# Mutating a nanobody against a Sphingobium methyltransferase domain-containing protein

The target is a methyltransferase domain-containing protein from Sphingobium.

Target sequence: MQPIILNAGCGQSGPERLPPMFGSWRHMRVDIDPQAQPDVVADITDLSPFSDNFADALWTSHCVEHLFQHQVRTALAEFLRVLKPDGFAVILVPDVQIIARYVAEDRLHEVLYESPAGPITAHDILFGHSDSIEQGNLHMAHKTAFTPSSIIAAMQDAGFADIAIRRRPGLELACVGRKTAHADQNHMAGLLDAMAL

Starting nanobody, numbered sequentially along the chain: QVQLVESGGGSAQPGGSLRLSCAVSGSGFEIYQVGWFRQAPGKQRELVARIIFVNNETNYADSVKGRFTISRDNGWNTVYLQSNSLKPEDSAVYYCNVAVRYLPDDEWYAYWGQGTQVTVSS

Here is the predicted structure of the unmutated complex.
């Protein structure tokens, strides 16, 4: 009937932060912090409130880098479990390969862009937003990093079939994985295009 | 379009060897990463070996370390899995998964081959 998208690790974000193609979908907010007032309070490493094959898509933006490396496998397995067979996950993470160039040039604290949370430095992208952490939001610390090869490997190891990645201008990797393979090799590019990713 | 052809499967006796090949064809991309996976009846698909092209880093499943070797043609689009000291539990359909990189847009896509059967007699 109406397709379902899980916004996993959503924080304060609502459906307006997702691509317009999801505008008619049932949007369910999932976050570990009850103060974010999600529809479901859950850790992304334990999505047991949701049955197998529950969602048509899962969206997680700047969330999995807050897990330790060993926890990433657990979260990806949960993402795959809750997806329907034709379902897909969208995972947005910092593009640390680009940031490493700044570090190599001794520009660790250079402001790279402005965000709604304030100026963002290379240090913020590597280790998590410093101002938020100083204010006591320790869960904002980044505990792992991804490159295209490492996230492809992690998603394959979790069992995702089709995988595609685009490097985005905002110092971000956009990663999409399907639960089951699609016969059309152009499908993944079309999906990314539809999401304006 | 990317096309993958696995070959080199077949029957072997315990202790024997097979060399699997994954030939990748098409244009407009660089091969970024290749993995060999296998799936026995009633089991989940599992990684056997992986090679990352940028640095030739390899990863192996514990069950095949020391017996299997993944390698690539120098600069060409073929990846091999040399499978030595074969055991009956190595029997499975072996699949090649190829991640390609498209420039200049810097996109990566991973594709599966159709599989090649390896059967090791018990």
């Amino acid at each position: 009937m109406q397709p379902i998208i899980l916004n996993a690790g959503c924080g304060q974000s609502g459906p307006e932060r997702l691509p317009p193609m999801f505008g008619s979908w049932r949007h369910m907010r999932v976050d570990i912090d009850p103060q974010a007032q999600p529809d479901v309070v859950a850790d992304i490493t334990d999505l047991s409130p949701f049955s197998d094959n529950f969602a048509d898509a899962l969206w997680t933006s700047h969330c999995v880098e807050h897990l330790f490396q060993h926890q990433v496998r657990t979260a990806l397995a949960e993402f795959l479990r809750v997806l329907k067979p034709d379902g897909f996950a969208v995972i947005l993470v910092p593009d640390v390969q680009i940031i490493a160039r700044y570090v190599a040039e001794d520009r660790l604290h250079e402001v790279l862009y402005e965000s709604p949370a304030g100026p963002i430095t290379a240090h913020d992208i590597l280790f998590g937003h410093s101002d938020s952490i100083e204010q006591g939001n320790l869960h904002m610390a980044h505990k792992t990093a991804f490159t295209p090869s490492s996230i492809i490997a992690a998603m394959q190891d979790a069992g995702f079939a089709d995988i595609a990645i685009r490097r985005r201008p905002g110092l971000e990797l956009a990663c999409v994985g399907r639960k089951t393979a699609h016969a059309d090799q152009n499908h993944m590019a079309g999906l990314l295009d539809a999401m304006a990713l | 379009q990317v096309q993958l052809v696995e070959s080199g499967g077949g029957s072997a006796q315990p202790g024997g060897s097979l060399r699997l090949s994954c030939a990748v064809s098409g244009s407009g991309f660089e091969i970024y990463q290749v993995g060999w996976f296998r799936q026995a009846p009633g089991k989940q698909r599992e990684l056997v070996a992986r090679i990352i092209f940028v640095n030739n880093e390899t990863n192996y499943a514990d069950s095949v370390k020391g017996r299997f070797t993944i390698s690539r043609d120098n600069g060409w689009n073929t990846v091999y899995l040399q499978s030595n000291s074969l055991k009956p539990e190595d029997s499975a359909v072996y699949y090649c998964n190829v991640a390609v990189r498209y420039l200049p847009d810097d996109e990566w896509y991973a594709y599966w081959g159709q599989g090649t059967q390896v059967t090791v007699s018990s």

All structures and outcomes here are computed predictions, and none has been tested experimentally.

## Step 1: Leucine in place of Glu107, tryptophan in place of Ala110

In the binder's CDR3 loop, Glu107 forms a salt bridge with target Arg166, and Ala110 makes a backbone hydrogen bond with target Ile163. How do hydrophobic replacements fare?

Result: The variant is inferior to the starting design by the score. Trp110 packs against target Ile152 and Ile163, but Leu107 cannot form the salt bridge, a loss that may outweigh the added packing.

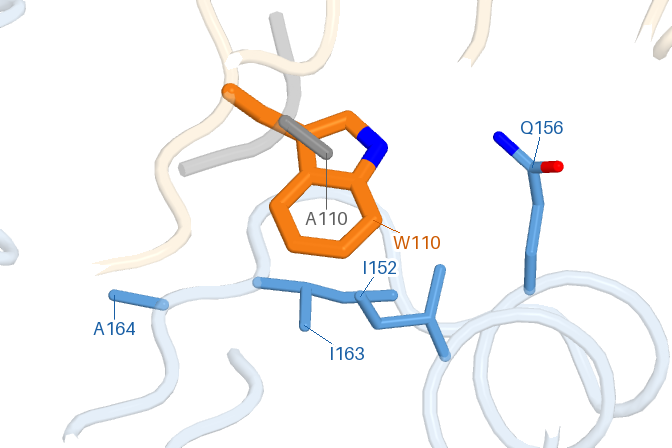
Tryptophan in place of Ala110, with the old side chain gray, the new one orange, and target residues, including Ile152 and Ile163, blue. In every panel, a dashed line is a polar contact in that particular model; a bond that most other predictions lack is treated as absent in the text.

## Step 2: Tryptophan in place of Tyr32, leucine in place of Asp106

Binder Tyr32, in CDR1, touches target Pro148 and Ser149, while binder Asp106 holds target Arg167 by a salt bridge and backbone bonding. What follows when both change?

Result: By the score, this is far inferior to the starting design, and the binder cannot be placed reliably. Lost charge pairing or tryptophan's bulk could be responsible.

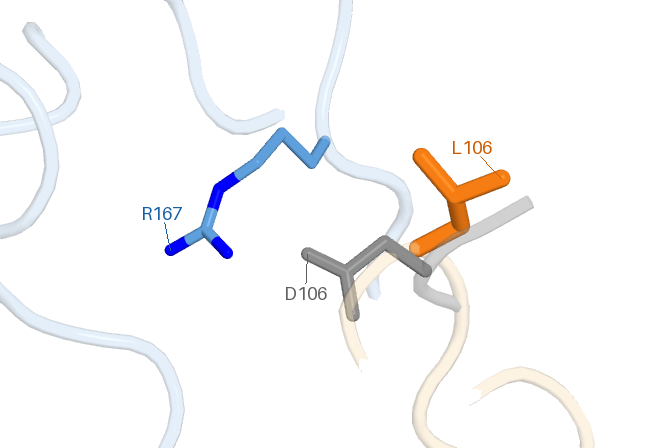
Leucine in place of Asp106, beside target Arg167.

## Step 3: Tyrosine in place of Trp108, proline in place of Ala110

Binder Trp108 lies against target Pro148, Ile165 and Arg167. Its backbone and that of Ala110 pair with a target strand at Ile165 and Ile163. Do different rings suit this stretch?

Result: The score puts the variant far below the starting design. Tyr108 loses the Arg167 contact, and the binder shifts. Pro110 touches target Asp162 through Ala164 and Met188 but loses the backbone bond, probably because proline has no amide hydrogen to donate.

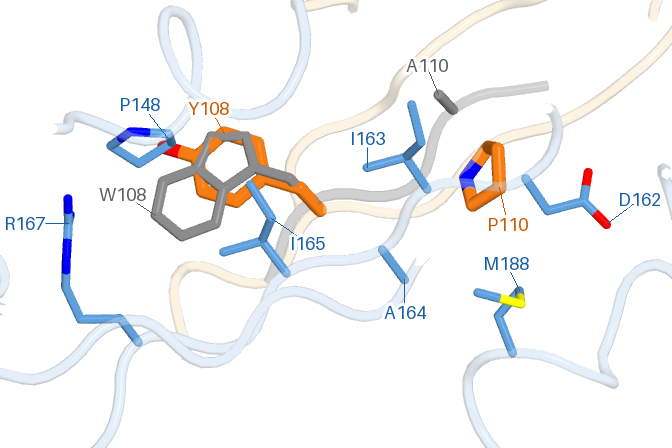
Tyrosine in place of Trp108 and proline in place of Ala110, near target Pro148, Ile163 and Ile165.

## Step 4: Aspartate in place of Glu107, proline in place of Ala110

What happens if the binder's acid facing target Arg166 is shortened, while proline takes the position bonded to target Ile163?

Result: This pair is far inferior to the starting design by the score, with no dependable placement. Aspartate retains the charge, so suspicion falls on proline interrupting the strand pairing.

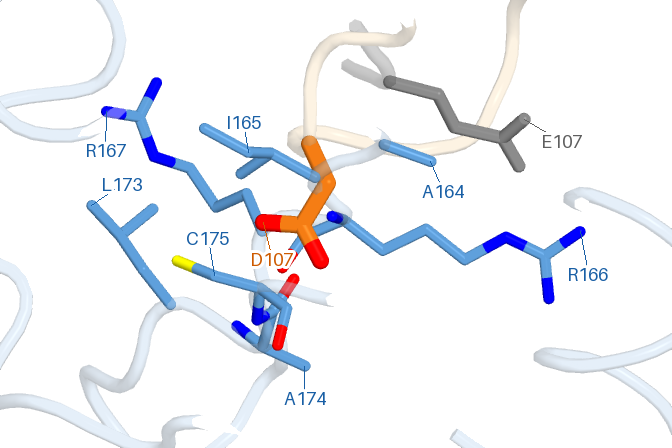
Aspartate in place of Glu107, overlaid on the earlier design's pose near target Arg166.

## Step 5: Glutamate in place of Asp106, proline in place of Ala110

Binder Asp106 pairs with target Arg167, and Ala110 with the backbone of target Ile163. How does a longer acid combine with proline?

Result: Far inferior to the starting design by the score, the variant has no trustworthy predicted arrangement. Proline is again the likelier cause.

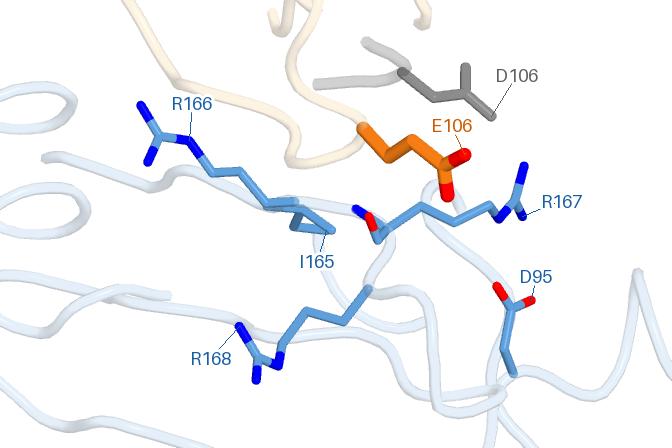
Glutamate in place of Asp106, overlaid on the earlier pose near target Arg167 and Arg168.

## Step 6: Aspartate in place of Glu107, threonine in place of Ala110

Binder Glu107 meets target Arg166, and Ala110 holds target Ile163 only through its backbone. What do a shorter acid and a small hydroxyl-bearing side chain do?

Result: The variant is superior by the score and becomes the best design so far, carrying both mutations forward. Asp107 keeps the salt bridge. Thr110 keeps the backbone bond, while its side chain touches Ile163 and hydrogen-bonds to that residue's backbone, plausibly reinforcing the pairing. Step 4 differs only at position 110, so threonine is strongly favored over proline.

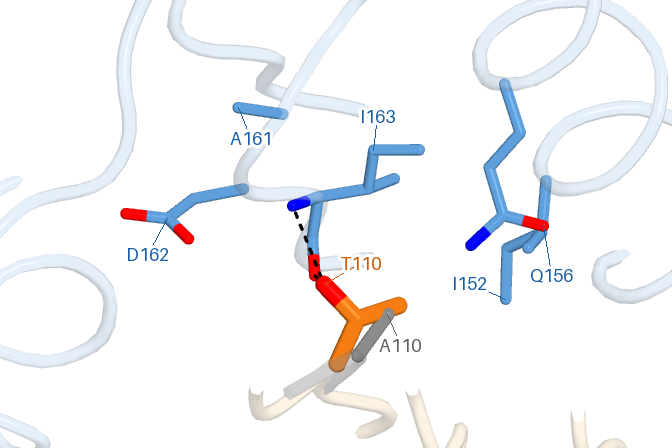
Threonine in place of Ala110, near target Ile152, Gln156 and Ile163.

## Step 7: Glutamate in place of Gln33, leucine in place of Trp108

Binder Gln33 now rests against target Ser149, and Trp108 against target Pro148 and Ile165. What comes of adding a charge and removing the aromatic side chain?

Result: By the score, the pair is far inferior to the best design so far, and its placement is uncertain. Leucine may cover too little surface, or glutamate may lack a charged partner.

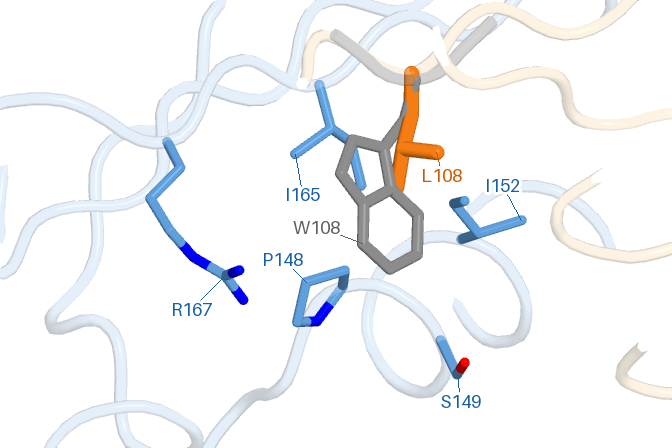
Leucine in place of Trp108, near target Pro148 and Ile165.

## Step 8: Isoleucine in place of Thr110, leucine in place of Tyr111

Binder Thr110 hydrogen-bonds to target Ile163, and Tyr111 leans on target Gln185. Can purely hydrocarbon side chains serve?

Result: They prove inferior by the score to the best design so far. Leu111 still touches Gln185, and Ile110 contacts target Asp162 and Ile163. Backbone pairing survives, but losing threonine's side-chain hydrogen bond may explain the decline.

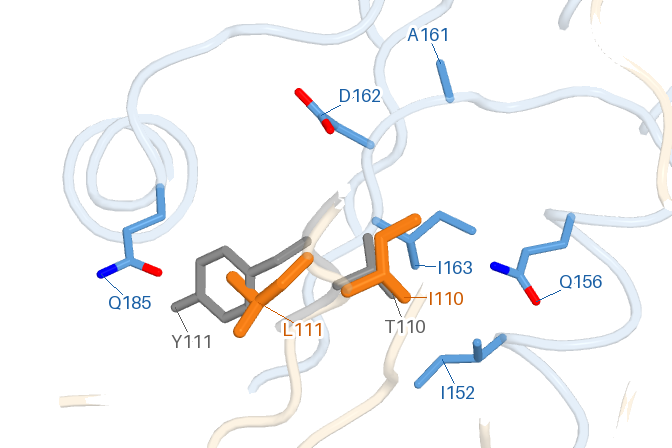
Isoleucine in place of Thr110 and leucine in place of Tyr111, near target Ile163 and Gln185.

## Step 9: Threonine in place of Tyr109, isoleucine in place of Thr110

Binder Tyr109 covers target Ala164, Met188 and Ala189 and hydrogen-bonds to Arg166, while Thr110 bonds to target Ile163. How do these branched replacements compare?

Result: Against the best design so far, they are far inferior by the score. Ile110 behaves as in step 8, while Thr109 only grazes target Ile163 and Ala164. The steeper drop suggests that tyrosine's reach to the Met188 helix matters.

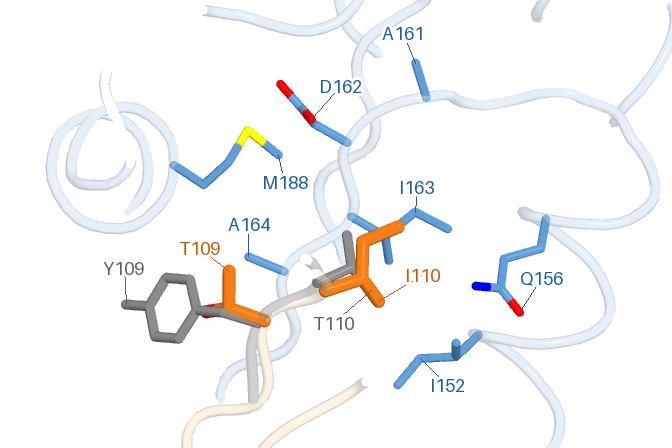
Threonine in place of Tyr109 and isoleucine in place of Thr110, near target Ile163, Ala164 and Met188.

## Step 10: Asparagine in place of Arg50, alanine in place of Asn97

Binder Arg50, in CDR2, touches target Ala153 and forms a salt bridge with Asp157. Binder Asn97 hydrogen-bonds to Gln156 on the same target helix. What if both shrink?

Result: The variant is far inferior by the score to the best design so far, and no reliable complex emerges. The shorter side chains probably give up these polar links to the helix.

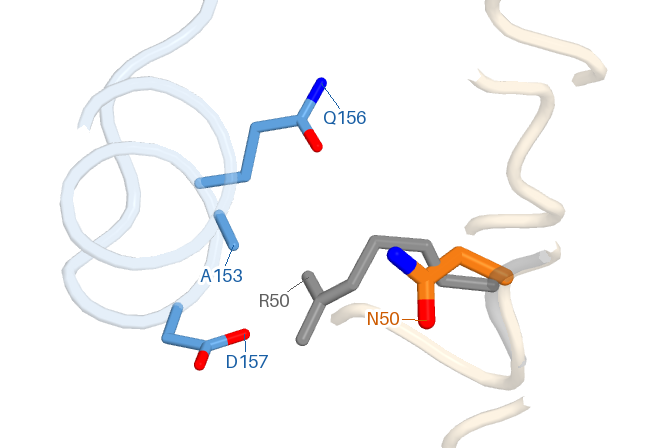
Asparagine in place of Arg50, overlaid on the earlier pose near target Ala153, Gln156 and Asp157.

## Step 11: Lysine in place of Tyr109, tyrosine in place of Thr110

Binder Tyr109 spans target Ala164, Met188 and Ala189, and Thr110 sits against target Ile163. Can the aromatic ring move along one position?

Result: The best design so far remains far superior by the score, and the variant's position is unresolved. Lysine may suit the nonpolar patch poorly, and tyrosine may crowd the strand.

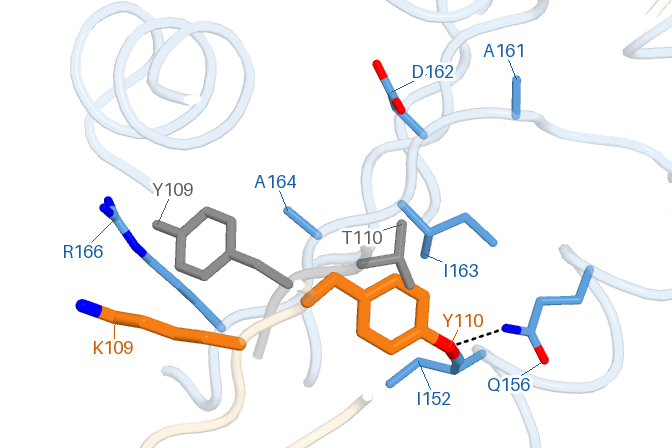
Lysine in place of Tyr109 and tyrosine in place of Thr110, near target Ile163, Ala164 and Arg166.

## Step 12: Glutamate in place of Asp107, proline in place of Thr110

Binder Asp107 pairs with target Arg166, and Thr110 with target Ile163. What does the original acid do alongside proline?

Result: The variant lacks a credible placement and is far inferior by the score to the best design so far. It differs from the starting sequence only by Pro110, which points to broken backbone pairing.

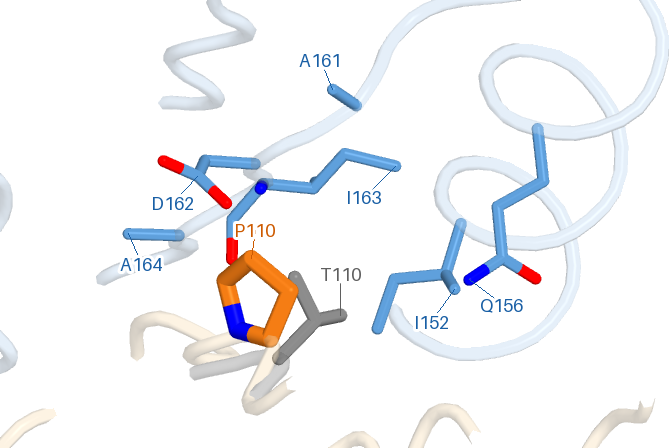
Proline in place of Thr110, overlaid on the earlier pose near target Asp162 and Ile163.

## Step 13: Tryptophan in place of Asp106, lysine in place of Tyr109

Binder Asp106 offsets the charge of target Arg167, while Tyr109 covers target Ala164, Met188 and Ala189. How does trading these for a large ring and a positive charge turn out?

Result: By the score, it is far inferior to the best design so far. Trp106 touches Arg167 and bonds to its backbone, without a salt bridge. Lys109 retains Ala164 and bonds to target Gln185's backbone but leaves Met188 and Ala189. Either loss could matter.

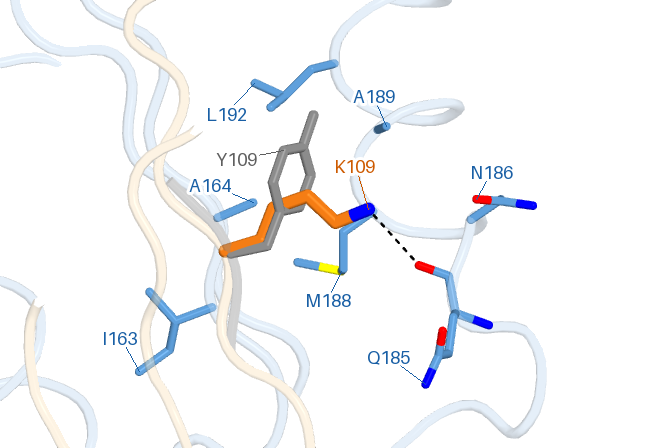
Lysine in place of Tyr109, near target Ala164, Gln185 and Met188.

## Step 14: Phenylalanine in place of Gln33, proline in place of Thr110

Binder Gln33 touches target Ser149, and Thr110 hydrogen-bonds to target Ile163. What is the effect of nonpolar rings at both positions?

Result: The combination is far inferior by the score to the best design so far and cannot be positioned with confidence. Every earlier Pro110 variant also falls sharply, so this says little about phenylalanine.

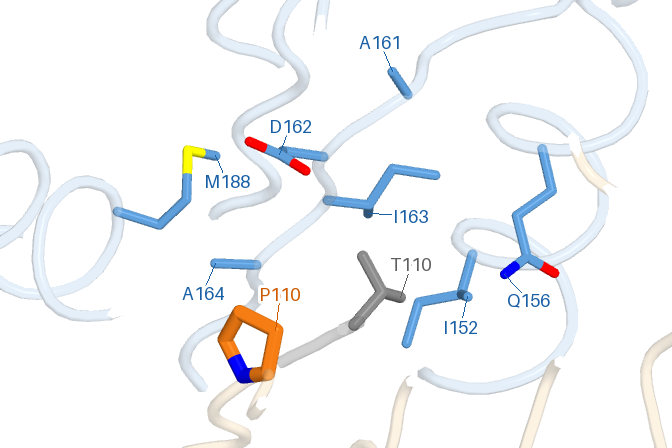
Proline in place of Thr110, near target Ile163, Ala164 and Met188.

## Step 15: Tyrosine in place of Asn97, phenylalanine in place of Tyr111

Binder Asn97 hydrogen-bonds to target Gln156, and Tyr111 contacts target Gln185. What if the first grows and the second loses its hydroxyl?

Result: The score rates this far inferior to the best design so far. Tyr97 both bonds to and presses against Gln156, and Phe111 still meets Gln185, so the contacts do not explain the drop.

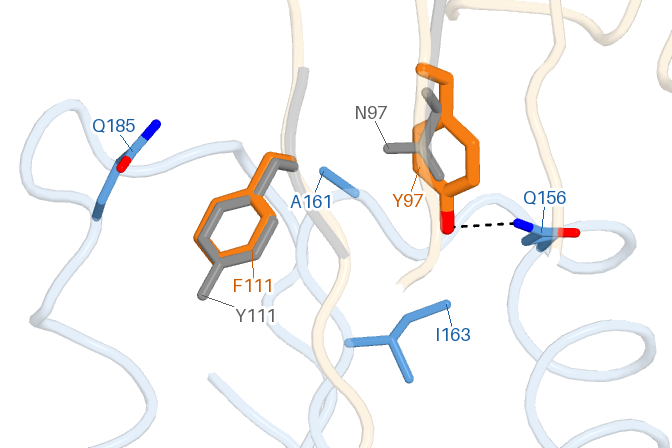
Tyrosine in place of Asn97 and phenylalanine in place of Tyr111, near target Gln156 and Gln185.

## Step 16: Histidine in place of Gln33, phenylalanine in place of Trp108

Binder Gln33 meets target Ser149, while Trp108 lies on target Pro148 and Ile165. How do single aromatic rings perform here?

Result: The variant is about level by the score with the best design so far and is not carried forward. His33 contacts target Ile152 instead of Ser149. Phe108 preserves tryptophan's packing and backbone bond, suggesting that a smaller aromatic can suffice.

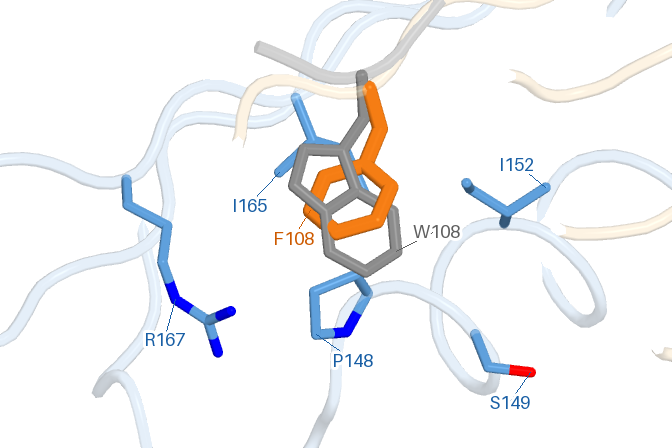
Phenylalanine in place of Trp108, near target Pro148 and Ile165.

## Step 17: Leucine in place of Tyr32, phenylalanine in place of Gln33

Both binder residues rest against target Ser149. What does a more hydrophobic CDR1 bring?

Result: Superior by the score, this becomes the best design so far, and both mutations are kept. Leu32 only brushes Ser149, but Phe33 spreads across target Ser149, Ile152 and Ala153, and binder Arg50 regains a hydrogen bond to target Gln156. Covering the helix's nonpolar surface is the likely benefit, although neither mutation is tested alone.

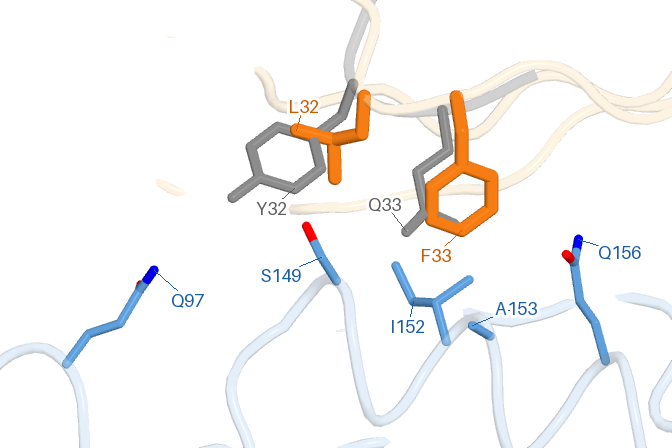
Leucine in place of Tyr32 and phenylalanine in place of Gln33, near target Ser149, Ile152 and Ala153.

## Step 18: Serine in place of Leu32, tyrosine in place of Arg50

Binder Leu32 skims target Ser149, whereas Arg50 engages target Ala153, Gln156 and Asp157. Can neutral, hydroxyl-bearing side chains take over?

Result: They are far inferior by the score to the best design so far. Ser32 stays marginal, and Tyr50 makes no consistent target contact. As in step 10, removing the salt bridge to Asp157 is a plausible cause.

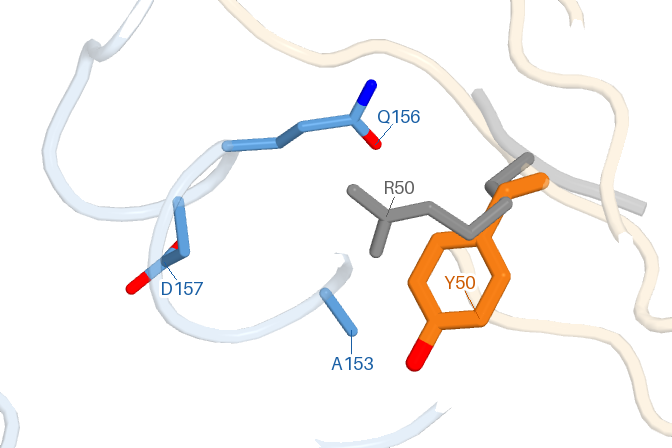
Tyrosine in place of Arg50, near target Ala153, Gln156 and Asp157.

## The final design: Leu32, Phe33, Asp107 and Thr110

The best design overall comes from step 17 and includes the mutations of step 6. It is far superior to the starting design by the score, and its interface is predicted with confidence.

Final sequence: QVQLVESGGGSAQPGGSLRLSCAVSGSGFEILFVGWFRQAPGKQRELVARIIFVNNETNYADSVKGRFTISRDNGWNTVYLQSNSLKPEDSAVYYCNVAVRYLPDDDWYTYWGQGTQVTVSS

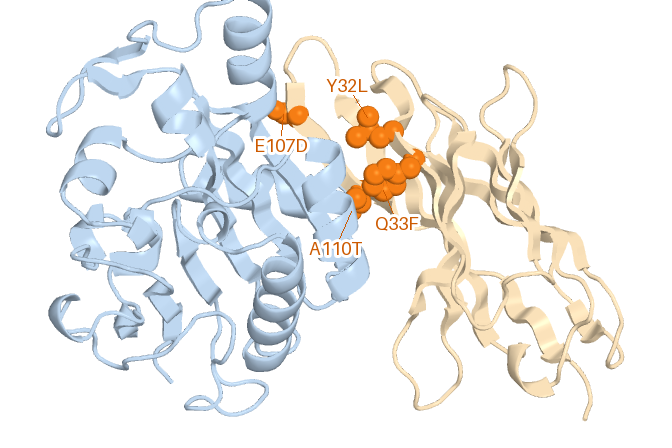
The final complex, with the target pale blue, the binder pale orange and the side chains that differ from the start as orange spheres.

## What this target wants from a binder

The predictions favor a CDR3 that pairs with the target strand, using the backbones of binder positions 108 and 110 to bond with target Ile165 and Ile163. Threonine suits position 110, where its hydroxyl adds a hydrogen bond. Position 108 takes tryptophan, and apparently phenylalanine, while tyrosine at 109 covers target Ala164, Met188 and Ala189.

Around this core, the favored designs match charges: binder acids at 106 and 107 face target Arg167 and Arg166, and binder Arg50 faces target Asp157. Along the helix, binder Phe33 covers target Ile152 and Ala153, and the compact Asn97 bonds to target Gln156.

The clearest thing to avoid is proline at binder position 110. The predictions also disfavor variants that remove a salt bridge, replace Tyr109 with threonine or lysine, or enlarge Asn97 to tyrosine, though each of these changes comes with a second mutation that may share the blame.